# Reshaping a nanobody against RraB, substitution by substitution

A tryptophan on a β-strand marks this site on RraB, the ribonuclease E inhibitor from Betaproteobacteria. The nanobody's CDR3 loop pairs with that strand and leans against a nearby helix, while CDR2 meets an adjoining patch. All structures and binding outcomes here are computed, not measured.

Target sequence: MQDTWPSDADGDVFRRLASDDFDFSMSHSIDFNVDFDSWPPSPDLVTVLKNQYPKLRVFEPRDGYRGYIQFVVDAKLTYELVMFVQSEVSALVRSYGGICESWGVMNK

Starting nanobody: QVQLQESGGGLVQAGGSLRLSCAASGRTYRIKARGWFRQAPGKEREFVATINLRRPQHYYTDSVKGRFTISRDNAKNTVYLQMNSLKPDDTAVYYCAASGTRIFVYYSAELYDYWGQGTQVTVSS

In silico complex, binder last:
């Protein structure tokens, strides 16, 4: 079987999911996480993110863990999508001390 | 490089409780998540619970929500599964697992790099 994804951490996950029963043809709830150098993030940033990604939750610091923002995109899971979202959101949040470098799938 | 060892399995009557433990040793600094899967005879392995070690998030399969609780003790490199209100359908070999990836598809066994050898849980009616 030919490798159809780049040789990076995100591409490796796609190859692993392809070897499982993951259904790439259906829509999934894909979560993305934004971490920050300091807490809380600017309310203006939260407003901008929520306008673009309305399924957004703010998770306050607790139990020694830092706070973070998580938003969900309902879409077919593709490498192009996850790389685009991580890149575009990271560019948006960088000046606020933020970064978007993790994602996950919340449902089967 | 990472070894996982389950303990705490056994025989229990329906409605009872058990606590499973999973101790990790070796190069544990790369582990991002720890989870539990189970396999009943003649069935495929299924996801039970997972905990994200970077964020205070826990996920459970629907059939165990409200009955099972995953937790951790970082000082001991140990993850626990508290199983309450046990049912005969919970009978299975329980496996602990660990993932080193920053990408979190919590229910997919393929995303877990390290596995224990399993501990039997038997729930009598």
């Amino acid at each position: 079987m030919q490798d159809t994804w780049p040789s990076d951490a995100d591409g490796d996950v796609f190859r692993r999911l392809a070897s499982d029963d993951f259904d790439f043809s259906m829509s999934h709830s894909i979560d993305f996480n934004v971490d920050f150098d300091s807490w809380p993030p600017s309310p203006d940033l939260v407003t901008v993110l929520k306008n673009q990604y309305p399924k957004l939750r703010v998770f306050e610091p607790r139990d020694g863990y830092r706070g973070y923002i998580q938003f969900v995109v309902d879409a077919k899971l593709t490498y192009e999508l996850v790389m685009f979202v991580q890149s575009e959101v990271s560019a948006l949040v960088r000046s606020y001390g933020g970064i978007c470098e993790s994602w996950g799938v919340m449902n089967k | 490089q990472v070894q996982l060892q389950e303990s705490g399995g056994g025989l229990v009557q329906a409605g009872g409780s058990l606590r499973l433990s999973c101790a990790a040793s070796g190069r544990t600094y790369r582990i991002k998540a720890r989870g539990w899967f189970r396999q009943a005879p003649g069935k495929e392995r299924e996801f039970v619970a997972t905990i994200n070690l970077r964020r205070p998030q826990h996920y459970y399969t629907d059939s165990v929500k409200g009955r099972f609780t995953i937790s951790r003790d970082n000082a001991k490199n140990t993850v626990y599964l508290q199983m309450n209100s046990l049912k005969p359908d919970d009978t299975a070999v329980y496996y602990c697992a660990a993932s080193g990836t920053r990408i979190f598809v919590y229910y997919s066994a393929e995303l877990y790099d390290y596995w224990g050898q399993g501990t039997q849980v038997t729930v009598s009616s």

Numbering is sequential along each chain, with no antibody scheme. Every substitution is in the nanobody, and each mutant is compared with the baseline, the best design up to that point.

## 1. E110R

E110 in CDR3 rests against R16 and D20 of the target helix. Owing to E110R, the complex is predicted to weaken.

The arginine forms a salt bridge with target D20, touches S19 and hydrogen-bonds to R16 through the backbone. However, binder L111 loses target L17, and binder Y107 loses target V105. The new charge pair may not repay that lost nonpolar contact.

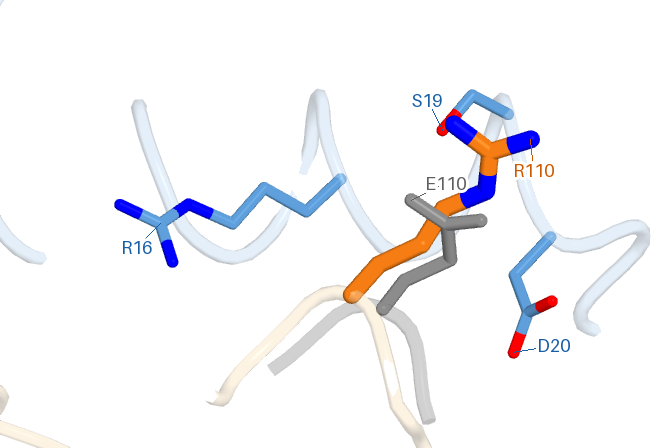
E110R beside target R16, S19 and D20, with the old side chain in gray, the new one in orange and target residues in blue. Each close-up shows one of several predicted models, with close polar atoms joined by dashes; the discussion ignores those that don't recur across predictions.

## 2. S108V

S108 in CDR3 hydrogen-bonds to target D20. S108V is flagged as a possible gain in predicted affinity.

Valine gives up that bond and settles against target L17 and D20. Covering the leucine is probably worth more than a hydrogen bond that water can also supply. S108V enters the baseline.

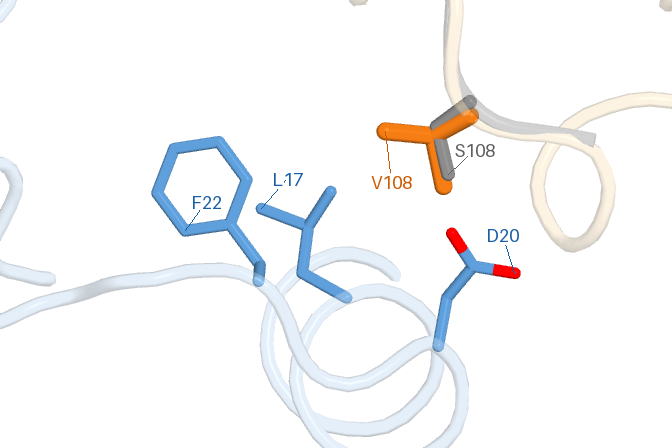
S108V with target L17, D20 and F22.

## 3. F104I

F104 in CDR3 makes backbone-to-backbone hydrogen bonds with target W103 and V105. With F104I under evaluation, the nanobody is predicted to bind more loosely than the baseline.

Isoleucine keeps the strand pairing, although binder E110 loses a backbone bond to target R16. The contacts offer no clear explanation.

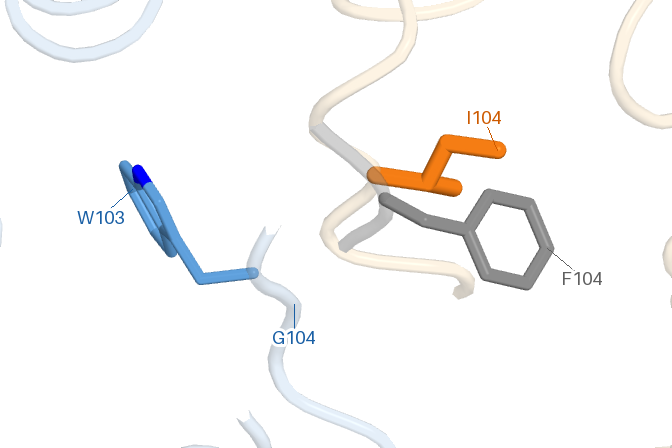
F104I with target W103 and G104.

## 4. R102Y + D113E

In CDR3, R102 forms a salt bridge with target D10 and bonds to the backbone of E101, while D113 pairs with target R16. Owing to R102Y + D113E, the modelled complex weakens sharply.

The mutant has no reliable placement on the target. Tyrosine removes one charge pair and the longer glutamate may strain the other, but their effects cannot be separated.

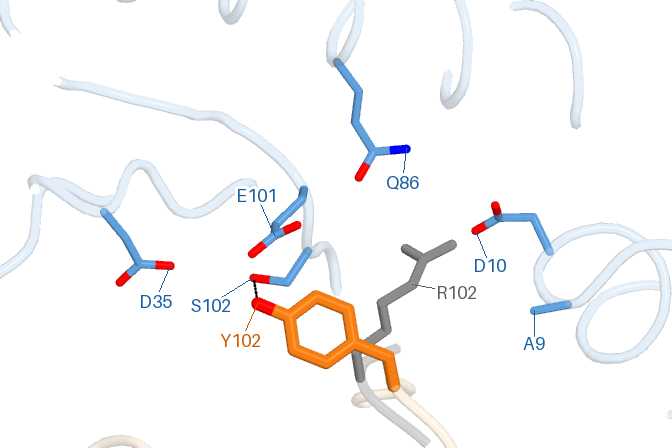
R102Y with target residues including D10, Q86 and E101.

## 5. Y107W + L111W

Y107 in CDR3 lies against target N107 and K108 and bonds to the N107 backbone. L111 covers target V13, R16 and L17. The flag on Y107W + L111W is a possible loss of predicted affinity.

Binder W107 spreads over target F22, V105, M106 and N107, but W111 keeps only a backbone bond to R16. The second ring may fit the helix poorly, though neither substitution is tested alone.

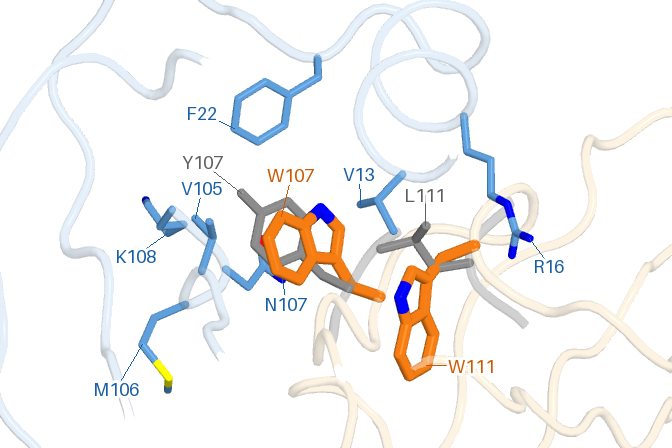
Y107W + L111W with target V13, R16, F22 and V105 through K108.

## 6. Y107N

Binder Y107, which meets target N107 and K108, now changes on its own. Y107N yields a nanobody expected to bind far more loosely than the baseline.

The asparagine still bonds to the backbone of target N107 and touches M106, but no longer reaches K108. Since the hydrogen bond survives, the broad tyrosine ring is probably what is missed.

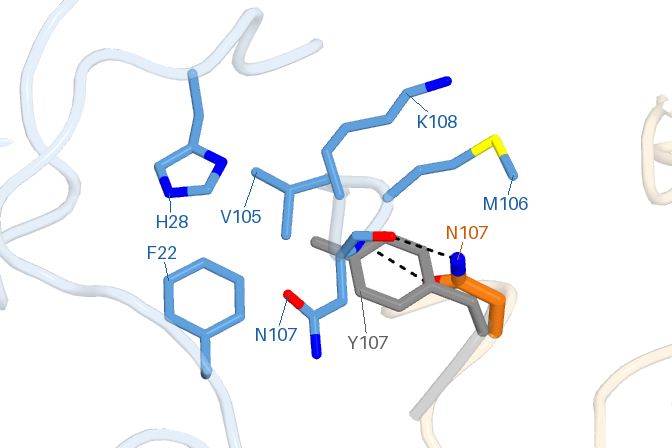
Y107N with target F22, H28 and V105 through K108.

## 7. I103L

I103 in CDR3 nestles among target D10, V13 and W103. Owing to I103L, the complex is predicted to weaken greatly.

Leucine retains V13 and W103 but loses D10, and binder R54 loses a salt bridge to target D35. The two side chains are isomers, so shape is the likely issue: isoleucine branches nearer the backbone, which may suit both this niche and the extended strand.

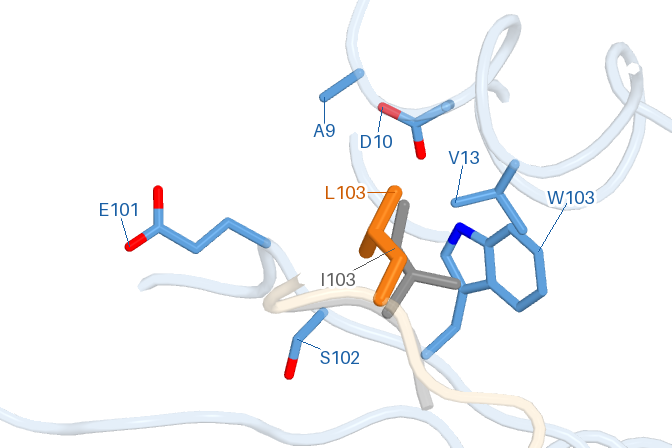
I103L with target residues including D10, V13 and W103.

## 8. E110A

Binder E110 touches target R16 and D20, bonds to R16 through the backbone and holds its negative charge close to that of D20. E110A earns a flag for a possible rise in predicted affinity.

Alanine still touches both residues, without the repulsion. Given that arginine fares worse here, a small neutral side chain seems more useful than a reversed charge. E110A is carried forward.

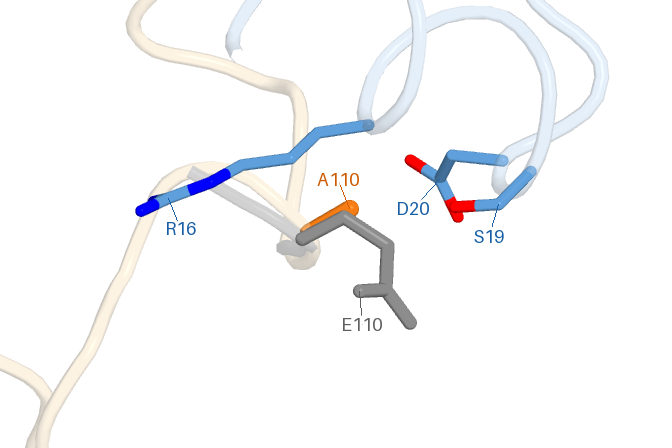
E110A with target R16, S19 and D20.

## 9. Y106G + L111I

Y106 in CDR3 touches target M106 and bonds to its backbone, while L111 covers target V13, R16 and L17. The mutant bearing Y106G + L111I is predicted to bind more tightly than the baseline.

Glycine makes no steady contact, and isoleucine shows only a backbone bond to target R16. In CDR2, however, Y59 now meets target M106 and N107, and P56 gains target Y68. Removing the tyrosine may let CDR2 settle closer, but the credit belongs to the pair, and both join the baseline.

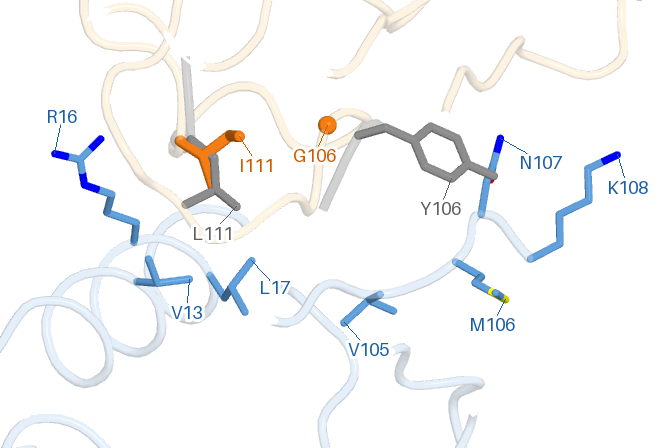
Y106G + L111I with target V13, R16, L17 and V105 through K108.

## 10. A109R

A109 in CDR3 makes a backbone hydrogen bond with target D20. Owing to A109R, the computed complex becomes much weaker.

No dependable binding mode emerges. Arginine might seem a natural partner for aspartate, but its bulk may disturb a stretch of loop that approaches the target through its backbone.

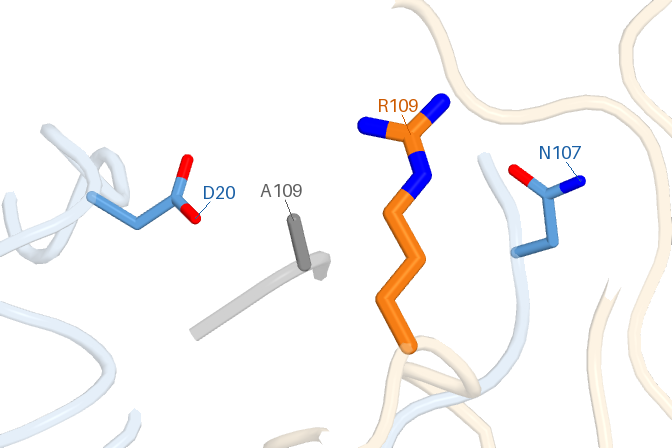
A109R laid onto the earlier design's pose, with target D20 and N107.

## 11. I103L + Y107R

Binder I103 sits among target D10, V13 and W103, and binder Y107 now rests on target V105 and N107. I103L + Y107R is flagged for a large drop in predicted affinity.

The mutant cannot be placed with confidence. I103L is costly alone on an earlier baseline and may account for much of this, leaving the arginine's share unknown.

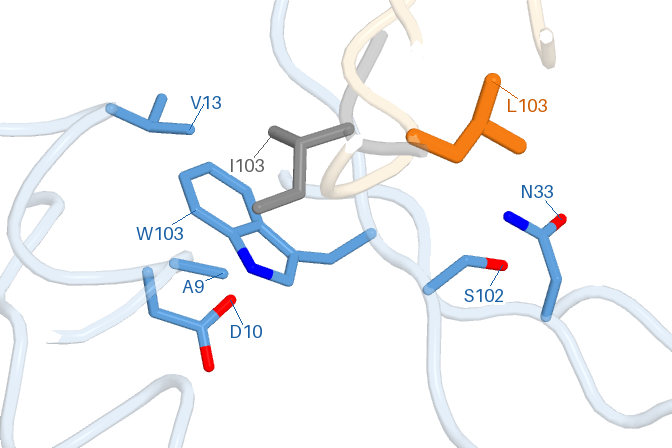
I103L with target residues including D10, V13 and W103.

## 12. Y107N

This substitution returns on a baseline where binder Y107 contacts target V105 and N107. With Y107N, the nanobody is predicted to be a looser binder.

Asparagine touches target M106 and N107 and bonds to the N107 backbone, but gives up V105. Binder Y59 and Y60 also lose target N107. The ring may help organize these neighboring contacts.

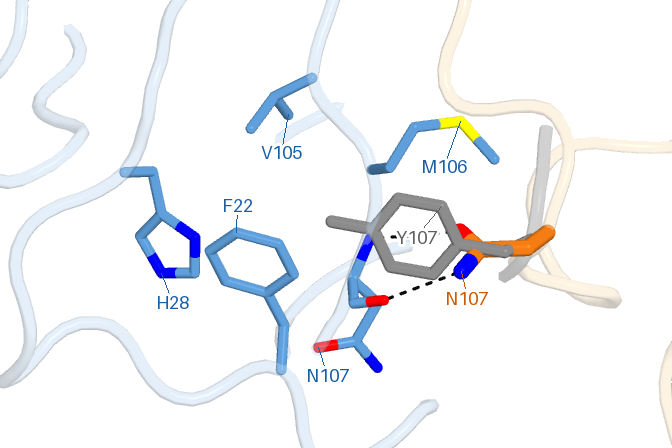
Y107N with target F22, H28, V105, M106 and N107.

## 13. F104I + I111M

Binder F104 pairs with the backbone of target W103 and V105, and I111 makes a backbone bond with target R16. Owing to F104I + I111M, the predicted complex weakens severely.

There is no trustworthy pose to inspect. Changing the strand-facing and helix-facing parts of CDR3 together may unsettle the whole loop.

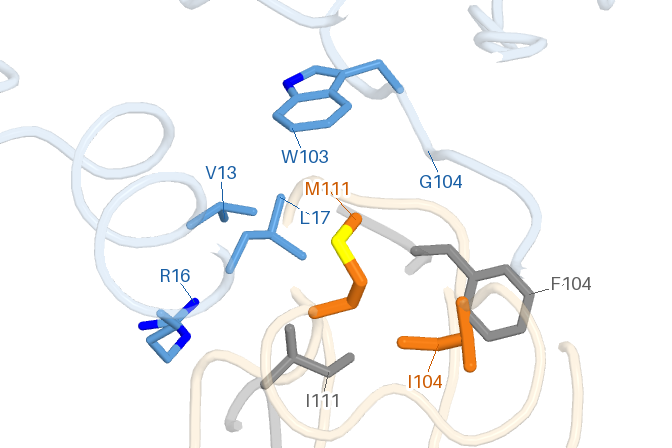
F104I + I111M with target V13, R16, L17, W103 and G104.

## 14. R102D + I111M

Binder R102 engages target D10 and the E101 backbone, while I111 has its backbone bond with target R16. R102D + I111M draws a flag for a possible decline in predicted affinity.

Methionine adds contact with target V13, R16 and L17, but aspartate only grazes target S102. The lost salt bridge plausibly outweighs the extra coverage of the helix.

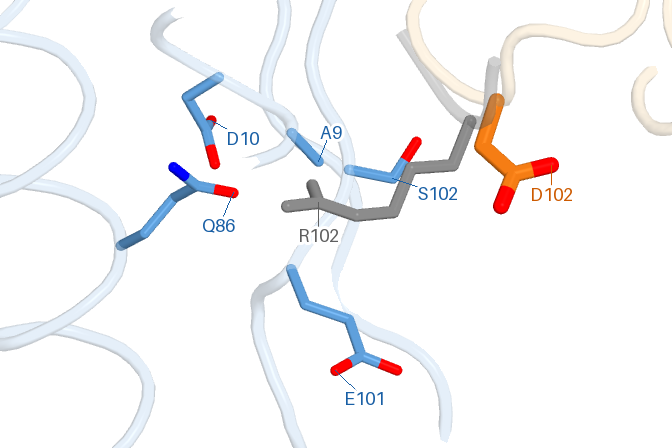
R102D with target A9, D10, Q86, E101 and S102.

## 15. R102D

Here R102, the partner of target D10 and E101, changes alone. R102D gives a nanobody expected to bind less tightly than the baseline.

Aspartate merely brushes target S102 and W103. Binder Y60, T101 and A109 also lose their links to target N107, V13 and D20, respectively. This substitution is enough to cause a loss, probably because a short acid can neither bridge to D10 nor sit comfortably in an acidic patch.

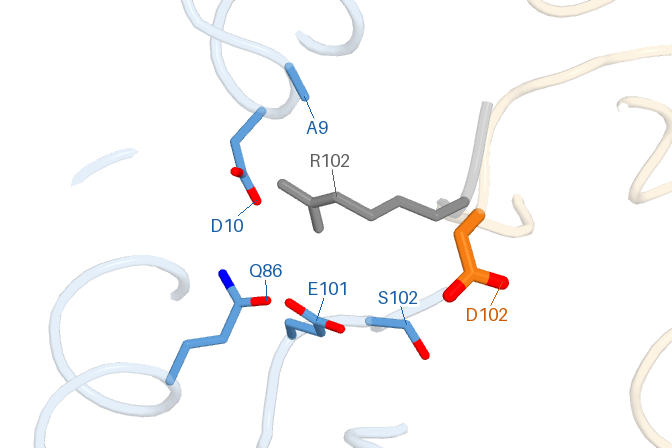
R102D with target A9, D10, Q86, E101 and S102.

## 16. P56G + I111M

P56 in CDR2 lies against target R62, Y65 and Y68, and I111 bonds to target R16 through the backbone. Owing to P56G + I111M, the complex weakens in the prediction.

Glycine keeps only a faint touch on target Y65, while methionine reaches target V13 and R16. Losing proline's rigid ring beside the tyrosines is a plausible cause, although the pair leaves this unproven.

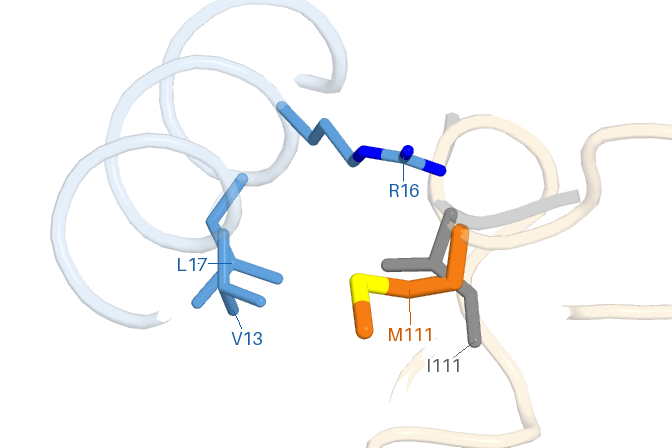
I111M with target V13, R16 and L17.

## 17. F104I

Binder F104, still paired with target W103 and V105, changes alone on the current baseline. The flag on F104I is a possible reduction in predicted affinity.

Again the strand pairing survives, and this time binder Y60 loses its backbone bond to target N107. The phenyl ring may support the loop's shape in a way the contacts do not show. The loss is milder than with F104I + I111M, suggesting that methionine adds to the damage there.

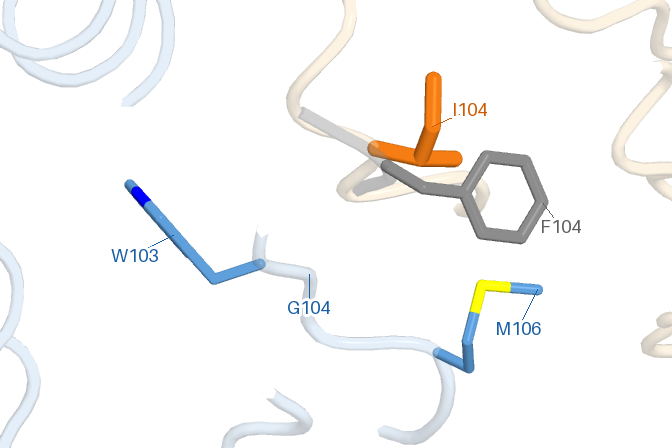
F104I with target W103, G104 and M106.

## 18. Q57I + A110Y

Q57 in CDR2 only skims target D31 and Q70. A110 touches target R16 and D20 and makes a backbone bond with D20. With Q57I + A110Y, the nanobody is predicted to be a far looser binder than the baseline.

No convincing arrangement of the complex is found. Crowding by tyrosine would fit the apparent preference for a small residue at 110, but isoleucine beside polar target residues could also contribute.

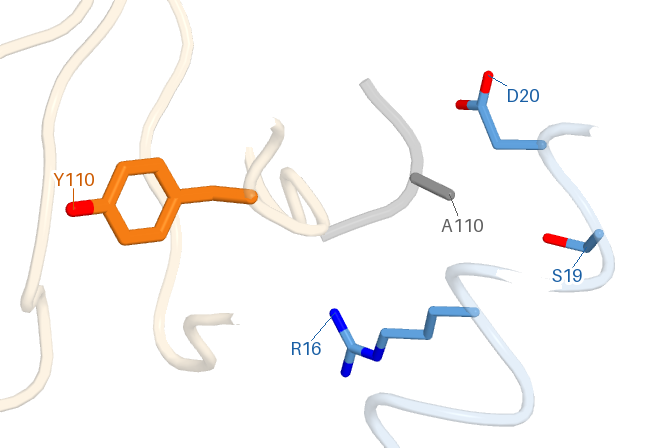
A110Y laid onto the earlier design's pose, with target R16, S19 and D20.

## The resulting design

The best design is mutant 9, which carries Y106G + S108V + E110A + L111I. Its interface is modelled with confidence, and it is predicted to bind far better than the starting nanobody.

Final sequence: QVQLQESGGGLVQAGGSLRLSCAASGRTYRIKARGWFRQAPGKEREFVATINLRRPQHYYTDSVKGRFTISRDNAKNTVYLQMNSLKPDDTAVYYCAASGTRIFVGYVAAIYDYWGQGTQVTVSS

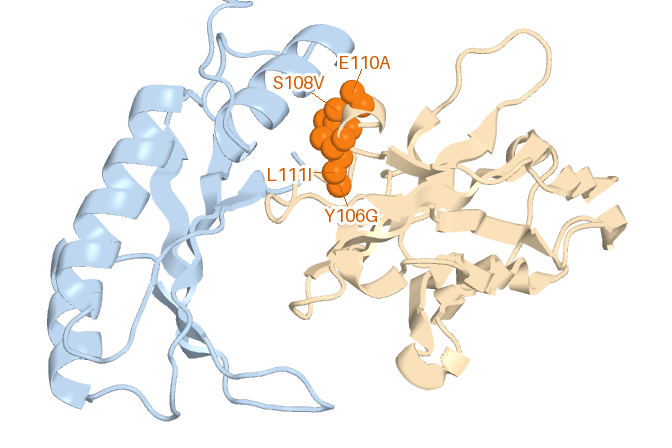
The whole final complex, with the target in pale blue, the binder in pale orange and side chains that differ from the start as orange spheres.

## What RraB wants from a binder

The predictions favor a CDR3 that pairs with the target strand at W103 and V105, with phenylalanine at binder position 104. They favor arginine at 102 to meet target D10, isoleucine at 103 among target D10, V13 and W103, and tyrosine at 107 against target V105 and N107.

Along the target helix, compact nonpolar residues are preferred: valine at binder 108 against L17, and alanines at 109 and 110 beside D20. Glycine at 106 and isoleucine at 111 are supported only as a pair.

The model also retains binder R54 and R55 at target D35, P56 against target R62, Y65 and Y68, and D113 at target R16, though none is tested alone.

The predictions argue against an acid at binder 102 or 110, arginine at 109 or 110, and asparagine at 107. Even I103L and F104I, which keep a nonpolar side chain, reduce predicted binding, so shape appears to matter here as much as chemical class.